User: The target is a GNAT family acetyltransferase from Umboniibacter.

Target sequence: MSEAVTVYYLAIESADFVAVSSQPEGCEIKQSTQSVGALNAFFYRWVGADWGWTDKLELTSEQWQTHAEGCELWIIYDRGTPAGYFELATEKGVTDLQYFGLAPHAVGRGLGKFALEFAIAQGLLRSPKLTVNTCTWDHPAALPNYLARGFKPLYQEVEQRE

Starting binder: MRPKTVEEIAEEIFEELEERGGDVTDEEILEVVREIMDENFPDEPSTADALAGMLKFMISFFEGKAPKYSKYFRKMRNVIEELER

Here is the predicted structure of the unmutated complex.
């Protein structure tokens, strides 16, 4: 039996951005300086495991490398251990927050809120507008967290999924 | 056994407000939202800004689509203002 899934599309501009977090002790966020598709593939599988991120599991190493060359990979560290990631991709003057999430071991320490604010700040340095989309199947706090940071709804789509 | 969606959590909040008779104060709305979010996110404290984010979701995606809940949205805006003070 199919299930309806809503995909929410949102955008944020600097005037609406709300940043309230202090950087957690031991938290560092660093851009991966070389495009290495295996890193993107690792984080995608690791972070997305609980949230049904499945559409890129079949990508070849070459396809992952092409993906990596089209975006910025940012790694969230907690006291020296990778704890999550996000990807930024800029196209035609608009930046998209393609993926954002924490690894399972890292939830509950305040990293996610700070890292999201950091990611938005980085995205808004690349373009006047940063976009994100999220769906019914993602972490249920994701959409409220985006709205709390100043993302505004653009539109939504309802999909039927088997 | 799947995790509840954000929409399902919002419906739980509306249903609890209805169970209290629907004539709730701003403080009662905040109490209900906090209680249900704490139940659904037990490993993370429900901060003022998480509560405000949930209320913004409820207003953004239910006002105008769920007229039976229309009595709550002005008070939800009041609660957001208080949380962001």
């Amino acid at each position: 039996m199919s299930e309806a899934v809503t995909v929410y599309y949102l955008a944020i501009e600097s005037a609406d951005f709300v940043a309230v977090s202090s950087q957690p002790e031991g938290c560092e966020i660093k851009q991966s300086t070389q495009s290495v598709g295996a890193l993107n593939a690792f984080f995608y599988r690791w972070v997305g495991a609980d949230w049904g991120w499945t559409d890129k599991l079949e990508l070849t190493s070459e396809q992952w490398q092409t993906h990596a060359e089209g975006c910025e990979l940012w790694i969230i560290y907690d006291r020296g251990t990778p704890a999550g990631y996000f990807e930024l991709a800029t196209e035609k003057g608009v930046t998209d927050l393609q993926y954002f999430g924490l690894a399972p071991h890292a939830v509950g320490r305040g990293l996610g809120k700070f890292a999201l604010e950091f990611a938005i700040a980085q995205g808004l340095l690349r373009s006047p507008k940063l976009t994100v989309n999220t769906c019914t199947w993602d972490h249920p706090a994701a959409l409220p967290n985006y709205l709390a940071r100043g993302f505004k709804p653009l539109y939504q789509e309802v999909e039927q999924r088997e | 056994m799947r995790p509840k969606t954000v929409e399902e959590i919002a419906e739980e909040i509306f249903e609890e407000l209805e169970e209290r008779g629907g004539d709730v104060t701003d403080e009662e709305i905040l109490e209900v939202v906090r209680e249900i979010m704490d139940e659904n996110f037990p490993d993370e404290p429900s901060t003022a800004d998480a509560l405000a984010g949930m209320l913004k979701f409820m207003i953004s995606f239910f006002e105008g689509k769920a007229p039976k809940y229309s009595k709550y949205f002005r008070k939800m805006r009041n609660v957001i203002e208080e949380l962001e003070r």

Model: All structures and binding changes here come from computer predictions, with nothing measured at the bench.

User: Round 1 changes the binder's phenylalanine 57 to alanine. Its ring, on helix 3, packs against the target's Tyr8, Leu143 and Leu147. What happens?

Model: Predicted affinity increases, and this becomes the template, the design that further mutations build on. Ala57 keeps only Leu143, and binder Lys65 loses its hydrogen bond to target Gln156. However, binder Met54 now reaches target Pro144, and binder Phe61 reaches target Leu10. Removing the ring may let the helix settle better against this hydrophobic patch.

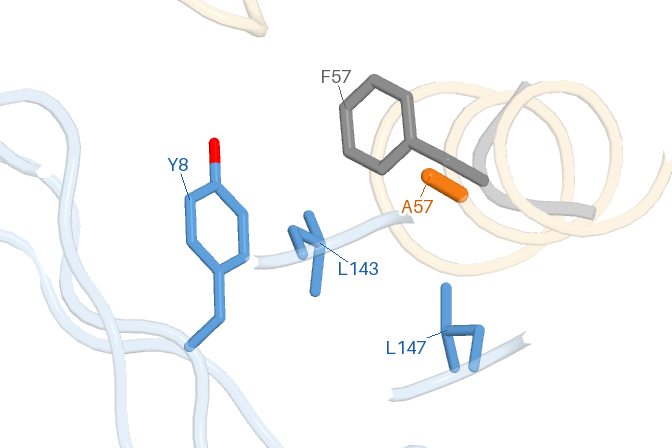
Phenylalanine 57 to alanine beside target Tyr8, Leu143 and Leu147, with the old side chain gray, the new one orange and target residues blue. Here and below, any dashes link polar atoms that lie close in one sampled model; the discussion ignores those that don't recur across predictions.

User: Round 2 combines glutamate 7 to glycine, glutamate 44 to glutamine and lysine 65 to glutamine. Glu7 hydrogen-bonds to target Tyr8 and Thr136, while the others only graze the target.

Model: Predicted affinity decreases sharply, with no reliable binding pose, so the template stays. Glycine cannot make those side-chain bonds and may loosen helix 1, though any of the mutations could contribute.

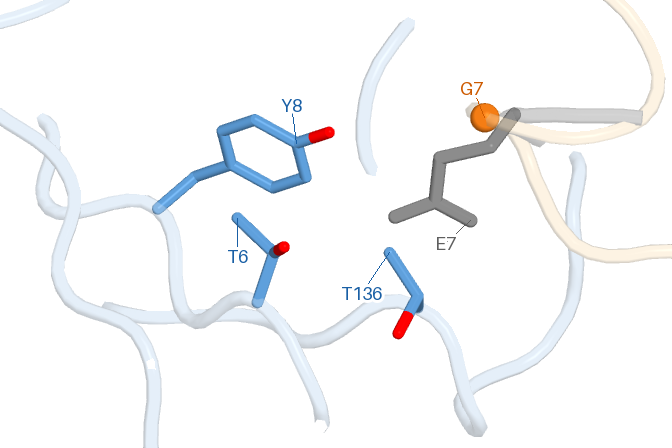
Glutamate 7 to glycine, with target Thr6, Tyr8 and Thr136.

User: Round 3 tries glutamate 44 to glycine, methionine 54 to arginine, lysine 56 to alanine and lysine 65 to glutamate. Met54 rests on target Pro144 and Lys56 on target Leu147; the others make glancing contact.

Model: The set is dropped after a large decrease in predicted affinity. The binder cannot be placed confidently. Putting a charge against proline while trimming the side chain on leucine may spoil the nonpolar packing.

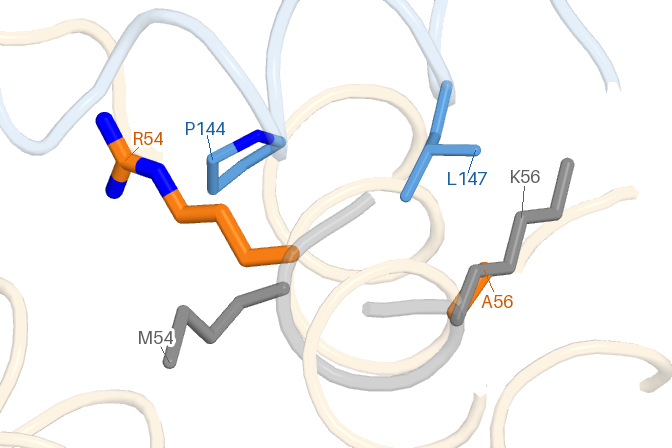
Methionine 54 to arginine and lysine 56 to alanine, overlaid on the template's pose, with target Pro144 and Leu147.

User: Round 4 brings valine 6 to isoleucine, aspartate 49 to glutamate, glycine 53 to lysine and lysine 56 to glycine. On the target, Val6 contacts Pro140 and Pro144, Asp49 forms salt bridges with Lys113 and Arg149, Gly53 skims Pro144, Leu147 and Ala148, and Lys56 contacts Leu147.

Model: Predicted affinity decreases steeply, and the template stands. No dependable pose emerges. Lysine may not fit where Gly53 faces the target, but that is only one candidate cause.

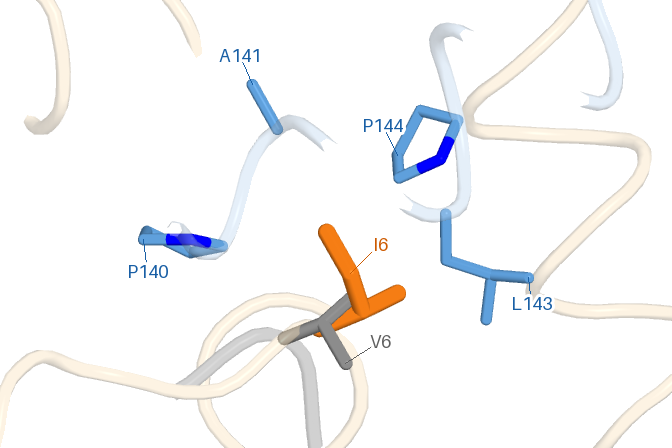
Valine 6 to isoleucine, overlaid on the template's pose, with target Pro140, Ala141, Leu143 and Pro144.

User: What about round 5: phenylalanine 41 to valine, glycine 53 to arginine, methionine 54 to asparagine and lysine 65 to valine? Phe41 covers target His139, Pro140 and Ala141. Gly53 and Met54 face target Pro144, and Lys65 is peripheral.

Model: These are discarded, as predicted affinity decreases greatly. The pose is uncertain, though crowding at position 53 and lost nonpolar contact at 41 and 54 are plausible reasons.

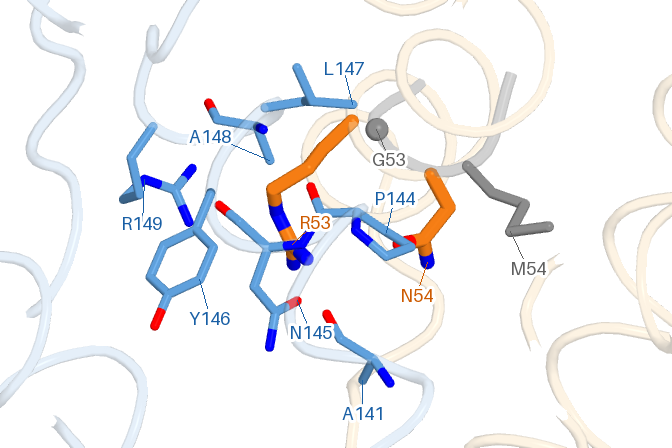
Glycine 53 to arginine and methionine 54 to asparagine, overlaid on the template's pose, with target Ala141 and Pro144 through Arg149.

User: Round 6 is phenylalanine 41 to methionine, in the loop over target His139, Pro140 and Ala141.

Model: This gives an increase in predicted affinity and a new template. Met41 keeps Pro140 and Ala141, while binder Glu44 now packs against His139 and Ala141. Binder Pro3 loses its packing on target Trp51. A flexible hydrophobic chain probably lets the loop fit more closely than a rigid ring does.

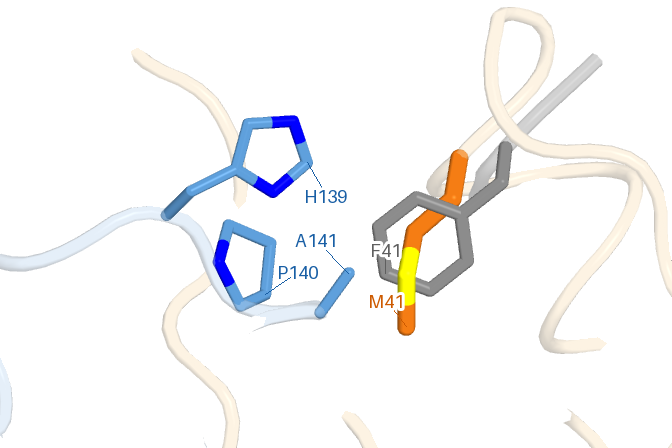
Phenylalanine 41 to methionine, with target His139, Pro140 and Ala141.

User: Round 7 has lysine 4 to leucine, glutamate 44 to methionine, lysine 56 to tyrosine and phenylalanine 61 to tryptophan. On the target, Lys4 brushes Pro140, Glu44 contacts His139 and Ala141, Lys56 contacts Leu147, and Phe61 fills a patch including Tyr8, Leu143 and Pro153.

Model: Predicted affinity decreases markedly, so none is kept. There is no trustworthy pose to inspect, but larger aromatics may overfill the space beside helix 3.

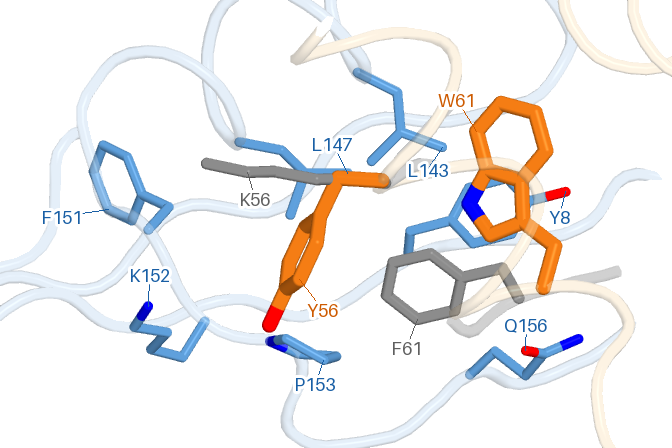
Phenylalanine 61 to tryptophan and lysine 56 to tyrosine, overlaid on the template's pose, with target Tyr8, Leu143, Leu147 and Pro153.

User: Round 8 changes threonine 5 to serine, a loop residue against target Thr136.

Model: Predicted affinity is about the same, and so the template stays. Ser5 retains the contact, although binder Glu7 loses its hydrogen bond to Thr136. Threonine's methyl group seems dispensable.

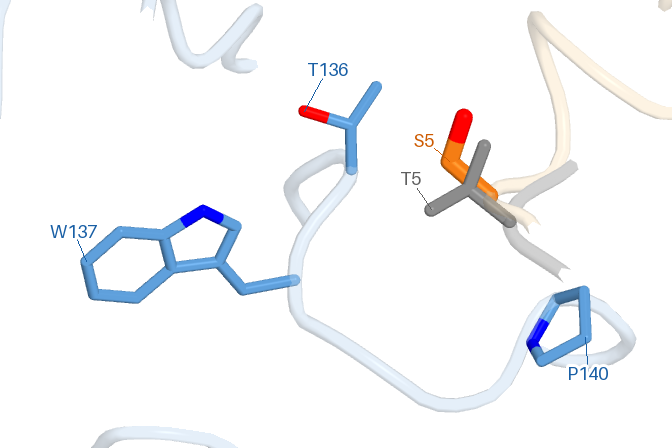
Threonine 5 to serine, with target Thr136, Trp137 and Pro140.

User: And round 9, lysine 65 to isoleucine? The lysine lightly touches target Thr6, Tyr8 and Gln156.

Model: There is little change in predicted affinity, and it isn't adopted. Ile65 makes no lasting contact, while binder Met41 picks up target His139. This edge position apparently contributes little.

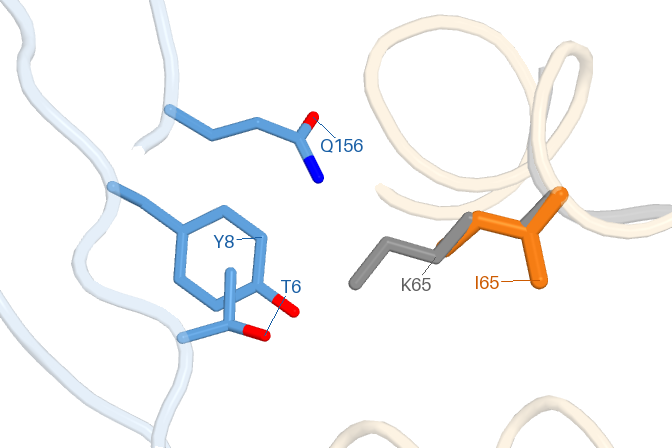
Lysine 65 to isoleucine, with target Thr6, Tyr8 and Gln156.

User: Round 10 joins threonine 5 to serine, methionine 37 to tryptophan and alanine 50 to serine. Thr5 contacts target Thr136, Met37 on helix 2 has no steady partner, and Ala50 grazes target Pro144.

Model: Predicted affinity increases, and all three enter the template. Trp37 reaches target Ala141 and Pro144, Ser50 hydrogen-bonds to target Asn145, and Ser5 stays on Thr136. Binder Arg2 also gains a salt bridge to target Glu3. Since Ser5 alone was neutral, the gain probably comes from the added nonpolar surface at 37, the hydroxyl at 50, or both.

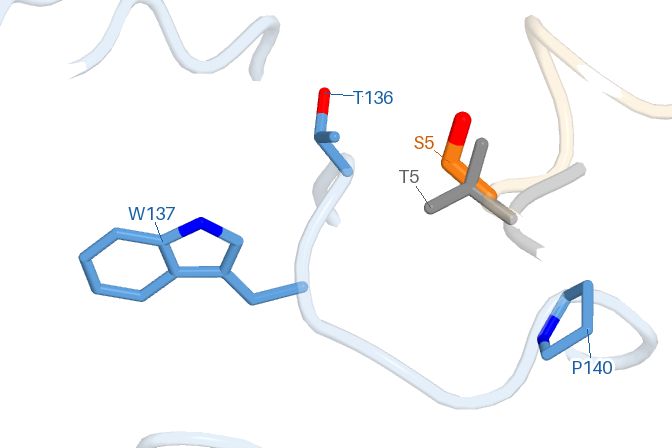
Threonine 5 to serine, with target Thr136, Trp137 and Pro140.

User: Round 11 shortens glutamate 7 to aspartate. Glu7 packs against and hydrogen-bonds to target Tyr8 and Thr136.

Model: Predicted affinity holds roughly level, and the template keeps glutamate. Asp7 packs only on Thr136, and binder Val6 gains target Leu143. The lost hydrogen bonds appear not to be essential.

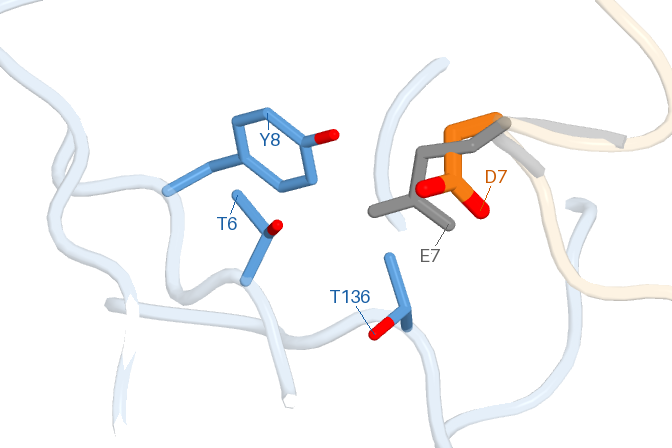
Glutamate 7 to aspartate, with target Thr6, Tyr8 and Thr136.

User: Round 12 takes valine 6 to aspartate. Val6, on helix 1, sits against target Pro140 and Pro144.

Model: Predicted affinity decreases substantially, so valine stays. Asp6 keeps Pro140 but loses Pro144. Binder Glu7 loses its bond to target Thr136, and binder Phe61 slips off target Leu10 and Pro153. Burying a carboxylate against prolines, which offer it no hydrogen-bond donor, is probably costly.

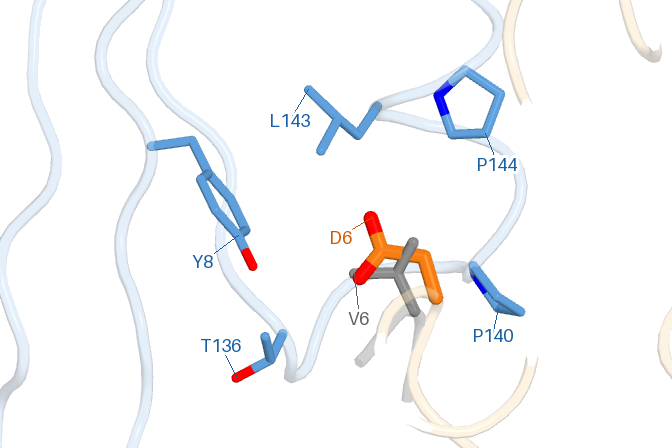
Valine 6 to aspartate, with target Pro140, Leu143 and Pro144.

User: Round 13 tests glutamate 7 to glutamine, aspartate 43 to alanine, methionine 54 to asparagine and phenylalanine 61 to tryptophan. Their target partners are, respectively, Tyr8 and Thr136; Val107; Pro144; and the patch around Tyr8 and Leu143.

Model: A large decrease in predicted affinity leaves the template as it is. No convincing pose is found. Asn54 and Trp61 each appeared in an earlier unfavorable set, which makes them suspects without singling either out.

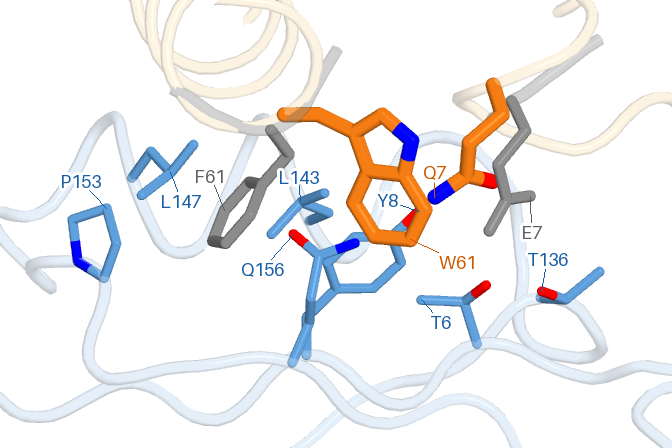
Phenylalanine 61 to tryptophan and glutamate 7 to glutamine, overlaid on the template's pose, with target Tyr8, Thr136, Leu143 and Pro153.

User: Round 14 involves methionine 1 to glutamate, proline 3 to leucine and aspartate 43 to asparagine. Met1 has no steady contact, Pro3 brushes target Trp51, and Asp43 rests on target Val107.

Model: Predicted affinity barely moves, and nothing carries forward. Leu3 finds target His139 and Pro140, Asn43 only skims target Gly108, and binder Glu1 makes no stable contact. Binder Arg2 loses its salt bridge and binder Phe62 leaves target Tyr8, so gains and losses may cancel.

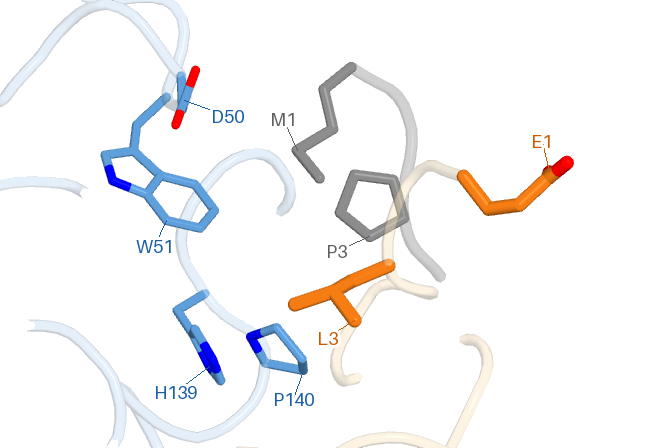
Proline 3 to leucine and methionine 1 to glutamate, with target Trp51, His139 and Pro140.

User: Round 15 makes glycine 53 to tyrosine, lysine 56 to valine and phenylalanine 61 to isoleucine. On the target, Gly53 lies near Pro144, Leu147 and Ala148, Lys56 contacts Leu147, and Phe61 contacts Tyr8, Leu10, Leu143 and Pro153.

Model: Predicted affinity decreases heavily, and the set is left behind. The pose is unresolved. Position 53 may again lack room for a large side chain, although Lys56 changes too.

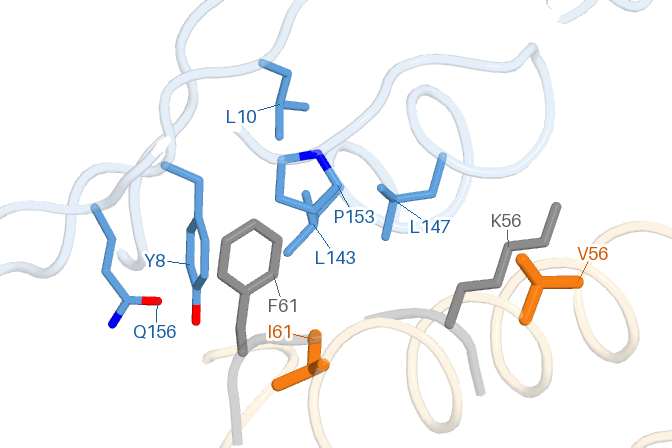
Phenylalanine 61 to isoleucine and lysine 56 to valine, with target Tyr8, Leu143, Leu147 and Pro153.

User: Round 16 is threonine 47 to aspartate, in a loop just touching target Lys113.

Model: The template stays, since predicted affinity is essentially unchanged. Asp47 forms a salt bridge with Lys113, but binder Glu7 loses its bond to target Thr136, and binder Phe61 loses target Leu10 and Pro153. Those losses may offset the new charge pair.

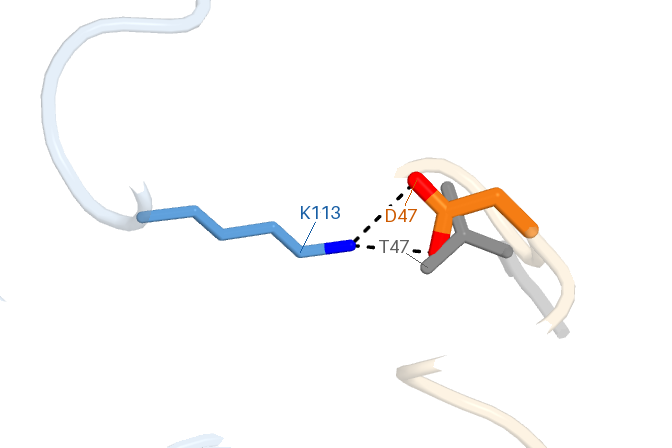
Threonine 47 to aspartate, with target Lys113.

User: Round 17 combines serine 5 to glutamine, glutamate 7 to aspartate, serine 60 to valine and phenylalanine 61 to isoleucine. On the target, Ser5 contacts Thr136, Glu7 bonds to Tyr8 and Thr136, Ser60 grazes Pro153, and Phe61 covers Tyr8, Leu10, Leu143 and Pro153.

Model: Predicted affinity increases, making this the template. Gln5 and Asp7 pack on Thr136. Val60 contacts target Tyr8, Leu147 and Pro153, while Ile61 keeps Tyr8 and Leu143. Binder Lys65 regains its bond to target Gln156, though Ser50 and Met54 lose their earlier partners. Two branched hydrophobic residues may share this patch better than a serine and a ring, but neither is tested alone.

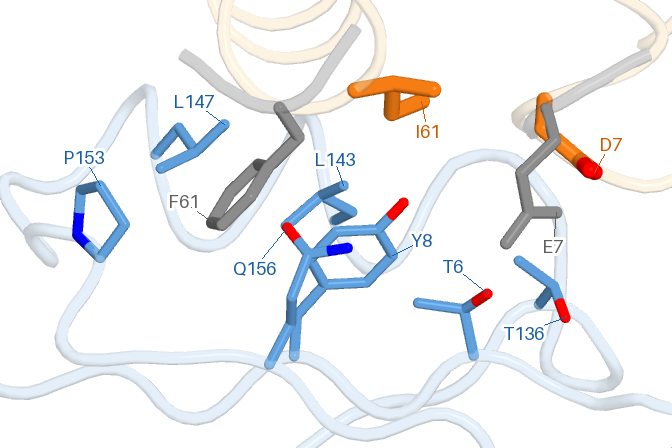
Phenylalanine 61 to isoleucine and glutamate 7 to aspartate, with target Tyr8, Thr136, Leu143 and Pro153.

User: Round 18 tries glutamine 5 to tyrosine, valine 6 to alanine, isoleucine 9 to alanine and glycine 53 to alanine. Gln5 contacts target Thr136, Val6 and Ile9 share target Pro140, and Val6 and Gly53 border target Pro144.

Model: Predicted affinity decreases sharply, and the template is retained. No credible pose remains. Trimming Val6 and Ile9 probably uncovers the prolines, though the other mutations may also matter.

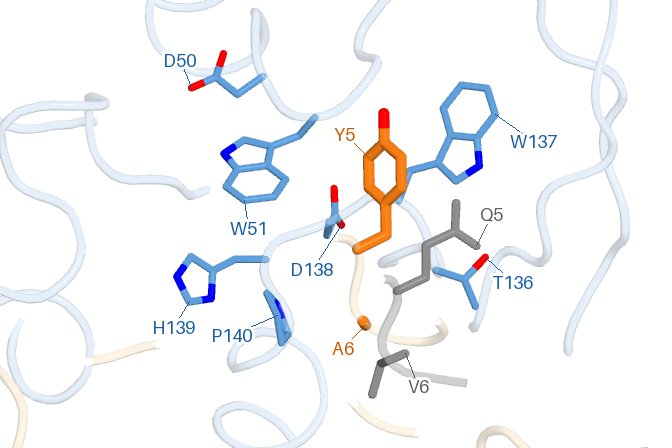
Glutamine 5 to tyrosine and valine 6 to alanine, with target Trp51, Thr136 and Pro140.

User: Which design is best overall, and what does this target want?

Model: The round 17 template is best, with a confidently modelled interface and far higher predicted affinity than the start.

Final binder: MRPKQVDEIAEEIFEELEERGGDVTDEEILEVVREIWDENMPDEPSTADSLAGMLKAMIVIFEGKAPKYSKYFRKMRNVIEELER

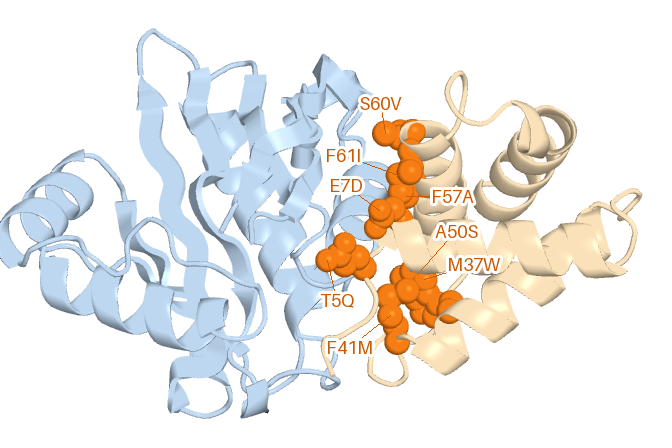
The whole final complex, with the target pale blue, the binder pale orange and side chains that differ from the start as orange spheres.

The predictions favor well-fitted nonpolar packing on two neighboring target surfaces. Around target Pro140, Ala141 and Pro144, they favor binder Val6, Ile9, a flexible Met41 and, with less direct evidence, Trp37. Across target Tyr8, Leu143, Leu147 and Pro153, they favor a small Ala57 with branched Val60 and Ile61, alongside the hydrocarbon stretch of Lys56.

At the polar edge, binder Asp49 pairs with target Lys113 and Arg149, supported by hydrogen bonds from Thr47 and Ser50 to Lys113. A second acid at 47 brings no predicted gain, and positions 5, 7 and 65 tolerate some variation.

The clearest thing to avoid is aspartate at binder position 6. The predictions also disfavor replacing Gly53 or Lys56, putting polar residues at 54 and placing tryptophan at 61, though those warnings rest only on combined mutations.